Interviewer: The target is a minor capsid protein from Bacillaceae, or possibly one domain of it: MDFFDRLIDWIEANHDLFTFIEKSRMSNEGPAIAIRQTPQPPGERFLNGSKVQLFGFQLLVRHSNRVLAMETLDSLYNALDGQKGRDKEGNFIIPSSNNSFYLLKIEGYTSPNYVDTNDRGEELYTAMFVAELYIKKEVEV

The starting nanobody, numbered sequentially rather than by an antibody scheme, is: QVQLQESGGGLVQAGGSLRLSCAASGNIISNDNNGWYRQAPGKEREFVAAIRRTGSTKYADSVKGRFTISRDNAKNTVYLQMNSLKPEDTAVYYCASLYNGYWGQGTQVTVSS

Here is the predicted structure of the unmutated complex.
């Protein structure tokens, strides 16, 4: 299932960020934006073998300019919270490149909040989200 | 262990050119977003240029039109062509493999006026 990579591609295509998104691991120092998968509650399964799978993820933003860090995360949070999987023309906003999922929606789970300041004076902010993915029984990731 | 090794840095006069190379010891370039970052003394590391897994590129405003990022998947190498260099481009330049989380040790670029 390629949702995580397609999500990163969509975020970067729709936002003018101060850096590129780092996947799963955040670099140890310097301005950074990272995204990582979080634990998921159970999804739903249907009799035809299809399911709704929950995909939890966390955005992390670090910068010494706290206003920039928080504004970046606020912008991403507002764009993702309540995002429907289809646009008004009915097209998927985050299409799978291998037909392994359909995005139903994304919702905010934890609003943007301060986490920590490192020894370099760089502040870290985070928000958490849950995406609902429809998985057909014949597609695997 | 997978390593990224930058090369091609040095001293150059303003208006000159340098080509930086970033060679990976493992096959990690072709399926990742690869980037160049720089850090001047006393400043935060800043984004310079990136080439996405898909081949599309992005540049910081300060280098647009002067720098070009490229990738050779067969050689497992990412390049940064730097033209029309300015004293404010003086920094240590780092390459990165962002999905895999690897960073090089950096190469010094010094642009004299």

Designer: All structures and outcomes here are computed predictions, unconfirmed by experiment.

Interviewer: The first design carries I28T and R52Y. The binder's Ile28, in CDR1, has no lasting target contact, while its Arg52, in CDR2, rests against target Phe20. What happens?

Designer: A large predicted loss. The nanobody cannot be placed reliably on the target, and neither mutation can be blamed alone.

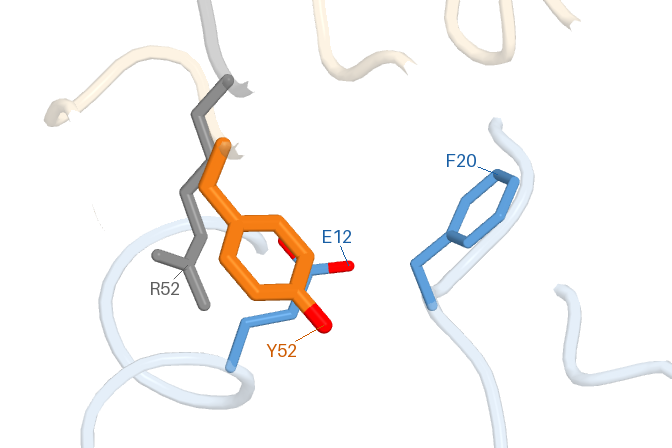
R52Y is shown with the old side chain gray, the new one orange, and target Glu12 and Phe20 blue. Throughout, dashed lines are the polar contacts of just the one model drawn; the discussion ignores those that don't recur across predictions.

Interviewer: What about K58F? Lys58 in CDR2 forms a salt bridge with the target's Asp16, hydrogen-bonds to its Leu17 backbone and touches its Phe20.

Designer: The predicted loss is large, with no dependable pose. Phenylalanine cannot make lysine's polar contacts, though its shape may matter too.

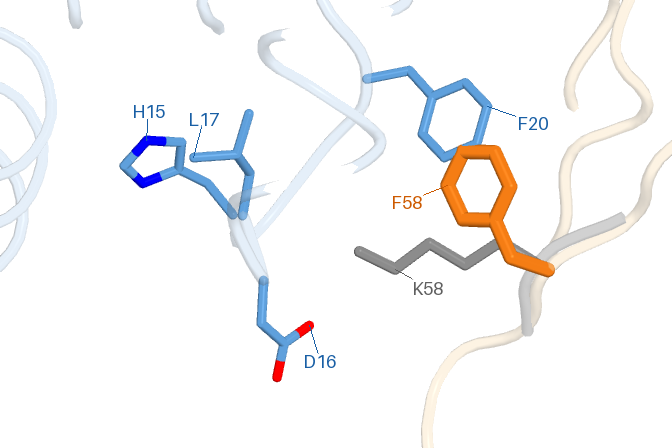
K58F is overlaid on the earlier pose beside target Asp16, Leu17 and Phe20.

Interviewer: And R52Q with R53S? Arg52 touches target Phe20, while Arg53 pairs with target Asp9 but lies against the similarly charged target Arg6.

Designer: Together they bring a large predicted loss and an uncertain placement. Removing both positive charges near an acidic stretch of target helix may be costly.

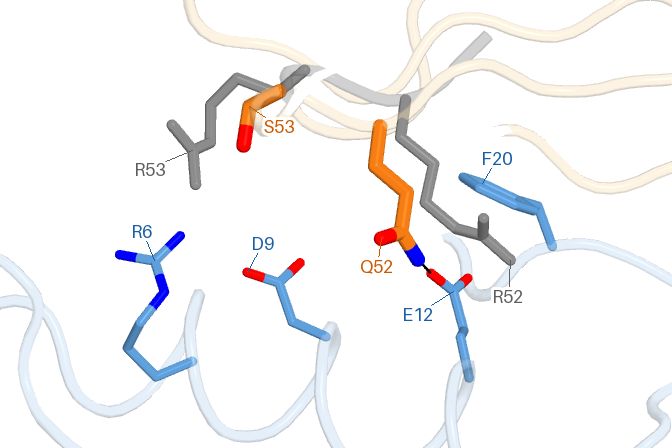
R52Q and R53S appear with target Arg6, Asp9, Glu12 and Phe20.

Interviewer: Next, K58R changes the partner of target Asp16, and Y99V replaces a CDR3 ring lying against target Asp5, Ile8 and Lys23.

Designer: That gives a large predicted loss, without a trustworthy pose. Valine probably covers less of that patch, but the two effects are entangled.

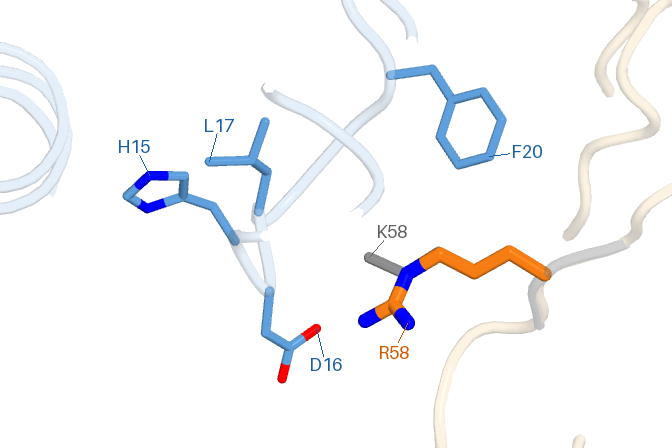
K58R is superimposed on the earlier pose near target Asp16, Leu17 and Phe20.

Interviewer: How about R53K with N100R? Arg53 sits by target Arg6 and Asp9, and CDR3's Asn100 has no consistent partner.

Designer: Another large predicted loss. The placement is unresolved, so contacts cannot explain it.

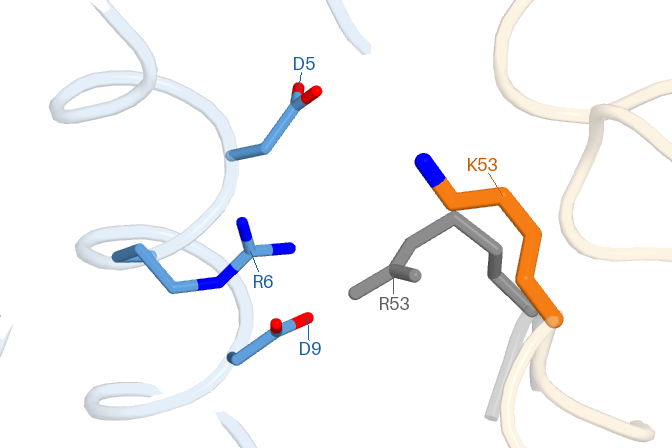
R53K is laid onto the earlier pose beside target Asp5, Arg6 and Asp9.

Interviewer: The binder's Lys58 and Leu98 both touch target Phe20. What do K58M and L98F do?

Designer: They produce a large predicted loss, with no reliable pose. Lost polar contacts or crowding by the new ring could contribute.

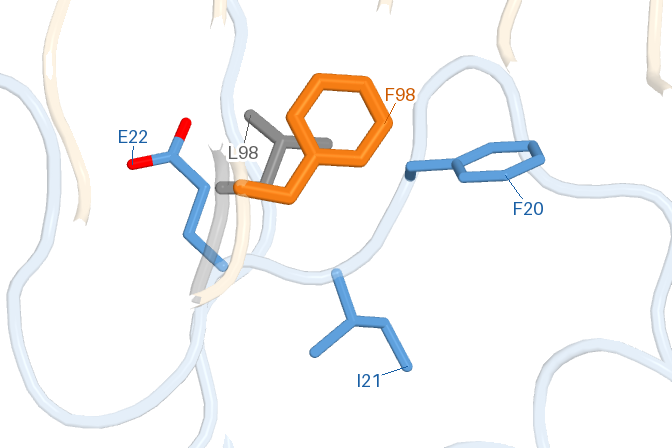
L98F is overlaid on the earlier pose with target Phe20, Ile21 and Glu22.

Interviewer: And K58E, at the lysine paired with target Asp16?

Designer: A large predicted loss follows. The geometry is uncertain, but glutamate would plausibly repel that aspartate.

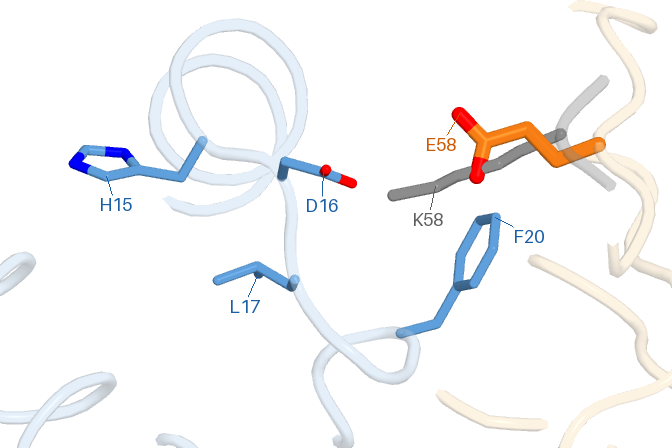
K58E appears with target His15, Asp16, Leu17 and Phe20.

Interviewer: What if that lysine changes through K58R alone?

Designer: It is a predicted loss, though a milder one, again without a clear pose. Positive charge is apparently not enough here, so size or shape may count.

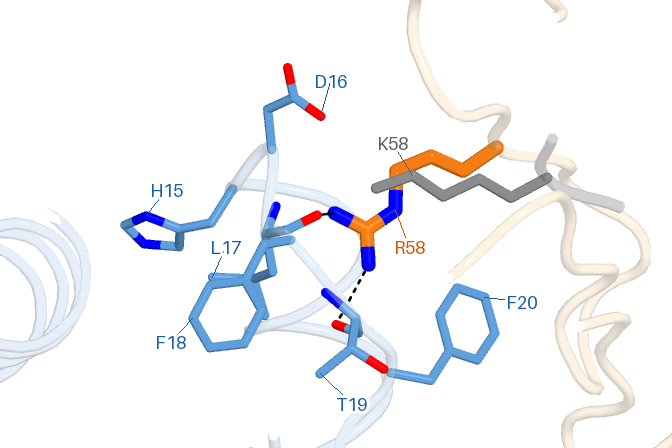
K58R is shown beside target residues His15 through Phe20.

Interviewer: Asn33 in CDR1 only grazes target Glu12 and Phe20. How does N33Y fare?

Designer: It suffers a large predicted loss and cannot be placed with confidence. There may be too little room for tyrosine. The starting nanobody remains the working design.

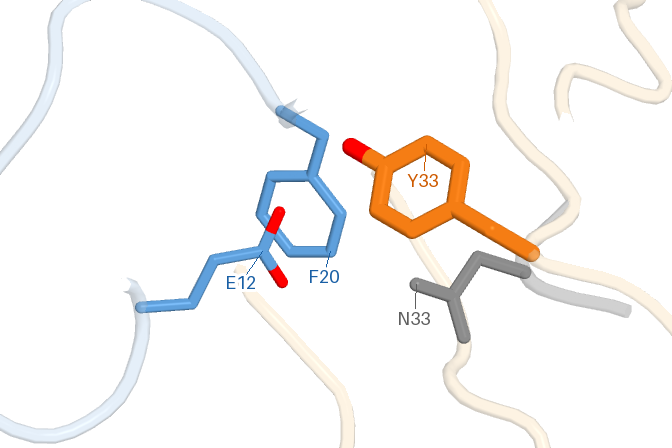
N33Y is superimposed on the earlier pose near target Glu12 and Phe20.

Interviewer: Now R53D and L98P, where the arginine pairs with target Asp9 and the leucine meets target Phe20?

Designer: The predicted loss is large and the pose unsettled. Aspartate could repel Asp9, and proline could distort CDR3.

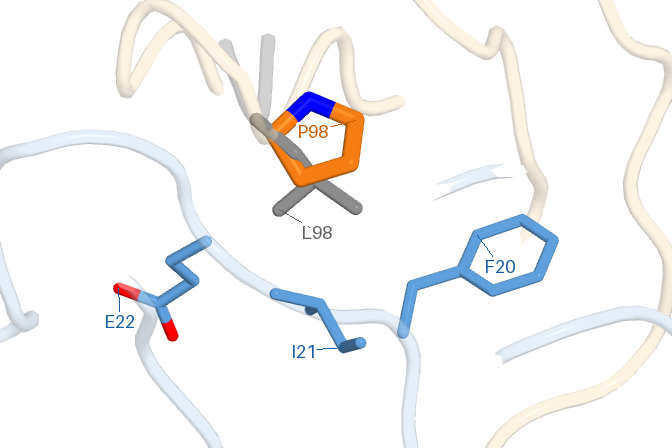
L98P appears with target Phe20, Ile21 and Glu22.

Interviewer: What about R52K with R53H? Arg52 leans on target Phe20, and Arg53 on target Arg6 and Asp9.

Designer: This is a large predicted gain, and it becomes the working design. Lys52 keeps the Phe20 contact and adds salt bridges to target Asp9 and Glu12. His53 rests against Asp9 and hydrogen-bonds to both it and Arg6. The pair probably directs positive charge toward the helix's acids, while a mostly neutral histidine eases repulsion from Arg6.

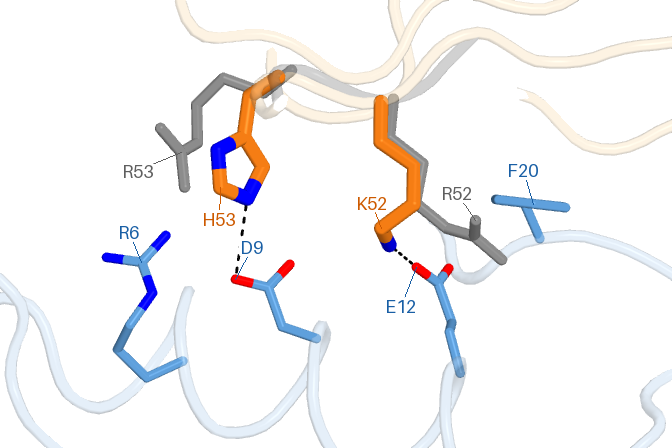
R52K and R53H are shown with target Arg6, Asp9, Glu12 and Phe20.

Interviewer: From there, Y99F removes the hydroxyl from the ring touching target Asp5, Ile8 and Lys23. The result?

Designer: A predicted gain, so the mutation carries forward. Phe99 touches the same residues, suggesting the hydroxyl is dispensable, while binder Phe47 loses contact with target Thr19. The contacts don't explain the improvement.

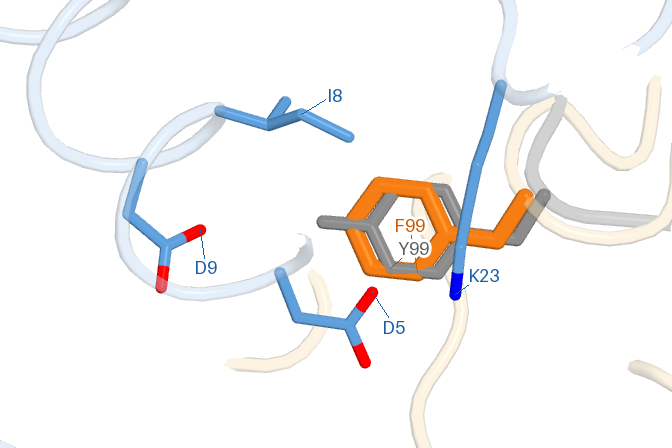
Y99F appears among target Asp5, Ile8, Asp9 and Lys23.

Interviewer: Then come K58H and F99W. Lys58 currently pairs with target Asp16 and touches target Phe20, and Phe99 covers the patch just described.

Designer: They yield a predicted gain, and both join the working design. His58 keeps Phe20 but gives up the salt bridge, so that bridge is not essential here. Trp99 meets target Asp5, Ile8 and Lys23, perhaps covering them more fully. Neither mutation can take the credit alone.

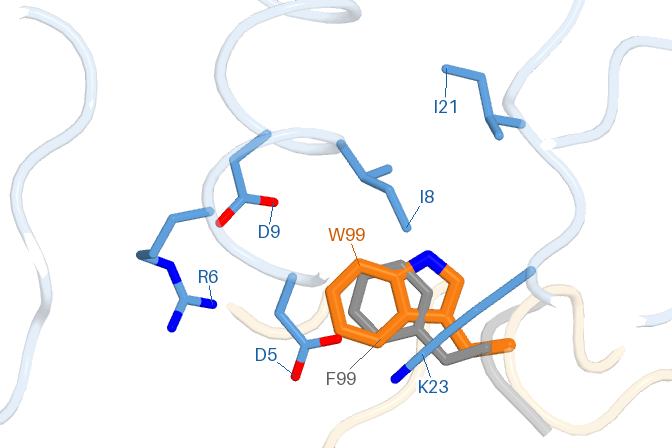
F99W is shown with target residues including Asp5, Ile8, Ile21 and Lys23.

Interviewer: Binder Asn33 now hydrogen-bonds to target Glu12, and Trp99 occupies that patch around target Ile8. What of N33G with W99R?

Designer: The outcome is a large predicted loss. Gly33 has no stable contact. Arg99 forms salt bridges with the target's Asp5 and Asp9, touches its Ile8 and bonds backbone to backbone with its Lys23, but approaches its positive Arg6. Meanwhile, binder Tyr37, Lys52 and Leu98 lose their links to target Thr19, Asp9 and Glu22, respectively. The new salt bridges apparently cannot repay what is given up.

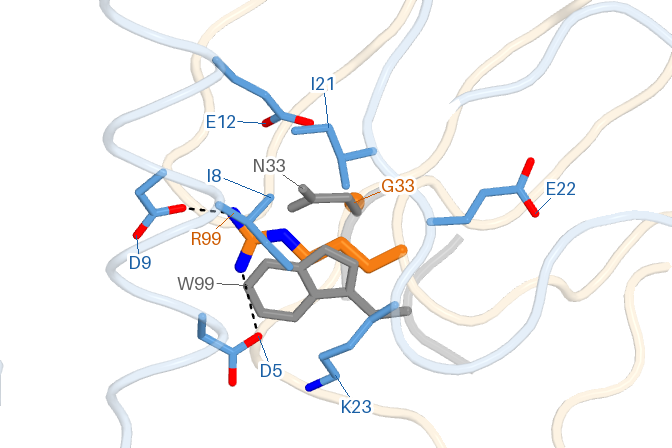
W99R and N33G appear with target Asp5, Ile8, Asp9, Glu12 and Lys23.

Interviewer: And L98V? Leu98 now lies against target Phe20 and Glu22 and shares a backbone hydrogen bond with target Lys23.

Designer: That is a predicted loss. Val98 retains only Glu22. Binder Asn33 also loses its bond to target Glu12, and binder Trp103 its contact with target Ser27. The shorter, beta-branched side chain probably cannot reach Phe20 and may shift the loop.

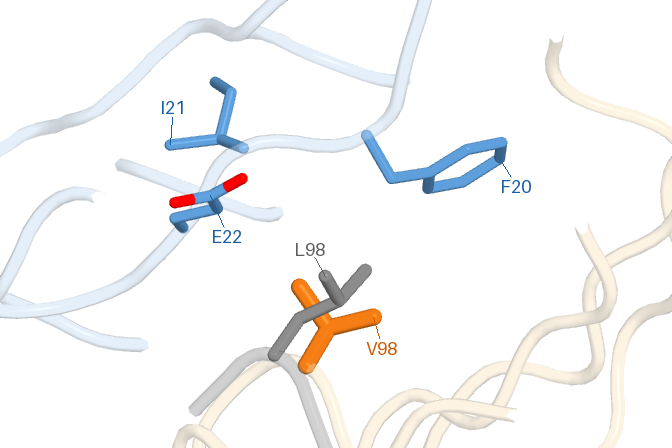
L98V is shown beside target Phe20, Ile21 and Glu22.

Interviewer: H53R restores the original arginine where histidine touches and hydrogen-bonds to target Asp9. What follows?

Designer: A predicted loss. Arg53 sits near target Arg6 without engaging Asp9, and binder Lys52 loses its own bridge to Asp9. Binder Glu44 gains contacts with target Ser64, evidently too little to compensate. This single mutation shows that histidine itself contributes, probably in part by avoiding repulsion.

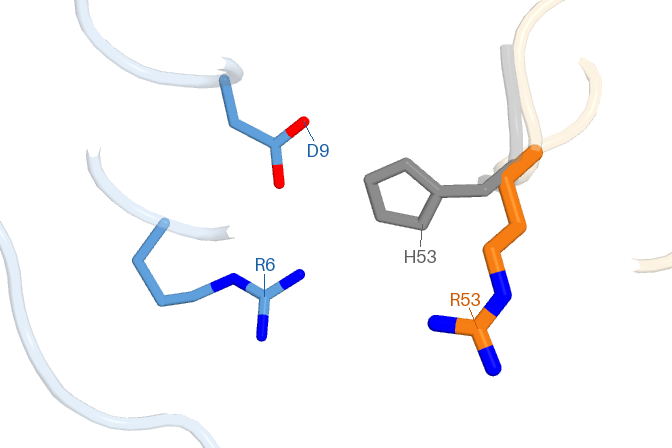
H53R appears with target Arg6 and Asp9.

Interviewer: What about K52R with H53K? Lys52 engages target Asp9, Glu12 and Phe20, and His53 bonds to that same Asp9.

Designer: Here the predicted loss is large. Arg52 keeps all those partners, but Lys53 loses Asp9 and brings positive charge near target Arg6. Binder Leu98 also parts from target Glu22. Repulsion at position 53 would fit the H53R result, although Arg52 may share the blame.

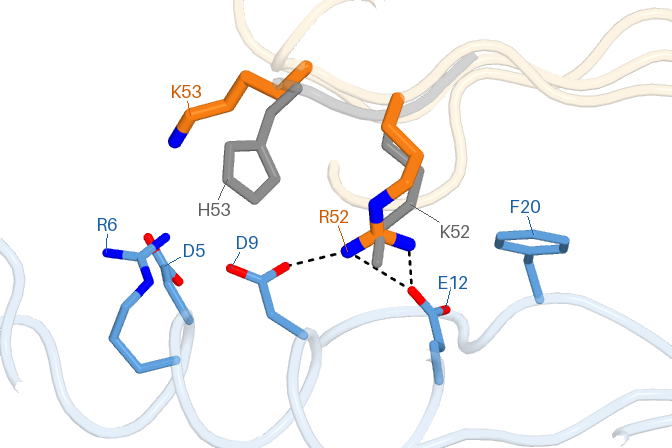
K52R and H53K are shown with target Arg6, Asp9, Glu12 and Phe20.

Interviewer: And H53F with H58Y, replacing the histidines that meet target Asp9 and Phe20, respectively?

Designer: They cause a large predicted loss, leaving no dependable pose. Phenylalanine cannot supply histidine's hydrogen bond, and tyrosine may be too bulky at 58.

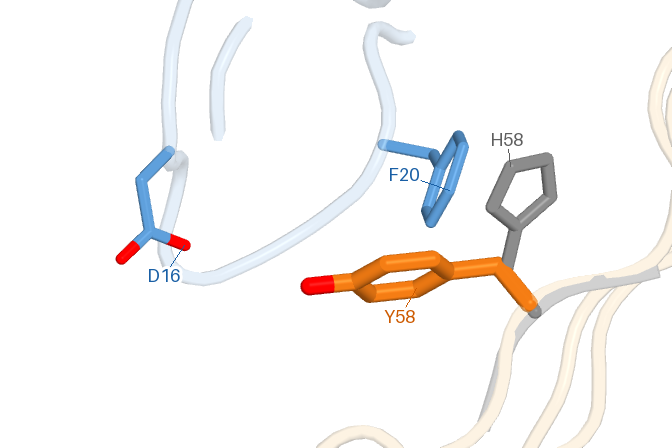
H58Y is overlaid on the earlier pose near target Asp16 and Phe20.

Interviewer: Which design comes out best overall?

Designer: The working design with R52K, R53H, K58H and Y99W, a large predicted gain over the start with a confidently modelled interface: QVQLQESGGGLVQAGGSLRLSCAASGNIISNDNNGWYRQAPGKEREFVAAIKHTGSTHYADSVKGRFTISRDNAKNTVYLQMNSLKPEDTAVYYCASLWNGYWGQGTQVTVSS

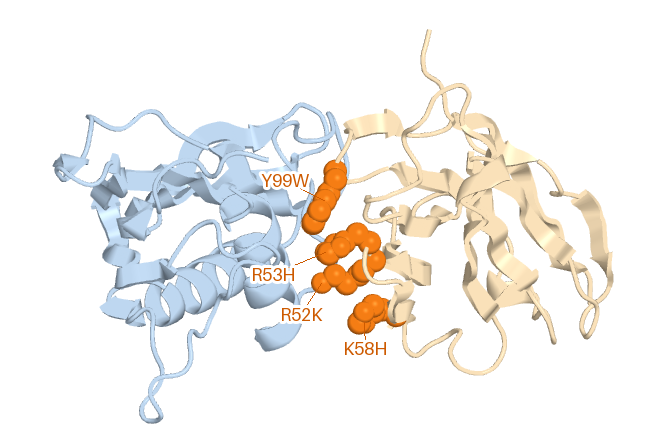
The whole final complex shows the target in pale blue, the binder in pale orange, and side chains that differ from the start as orange spheres.

Interviewer: So what does this target want from a binder?

Designer: The predictions favor lysine at binder position 52, reaching target Asp9 and Glu12, alongside a hydrogen-bonding histidine at 53. They favor an aromatic ring at 99 against target Asp5, Ile8 and Lys23, with the best design combining tryptophan there and histidine at 58.

Target Phe20 is surrounded by binder Phe47, Ala50, Lys52, His58 and Leu98, where leucine's reach seems to matter. Binder Asn33 hydrogen-bonds to target Glu12, and framework Tyr37, Glu44 and Arg45 add hydrogen bonds whose importance is untested.

The predictions argue against positive charge at 53 beside target Arg6, tyrosine at 33, valine at 98, and phenylalanine, glutamate or arginine at 58. On this target, where a charge sits appears to matter more than simply adding salt bridges.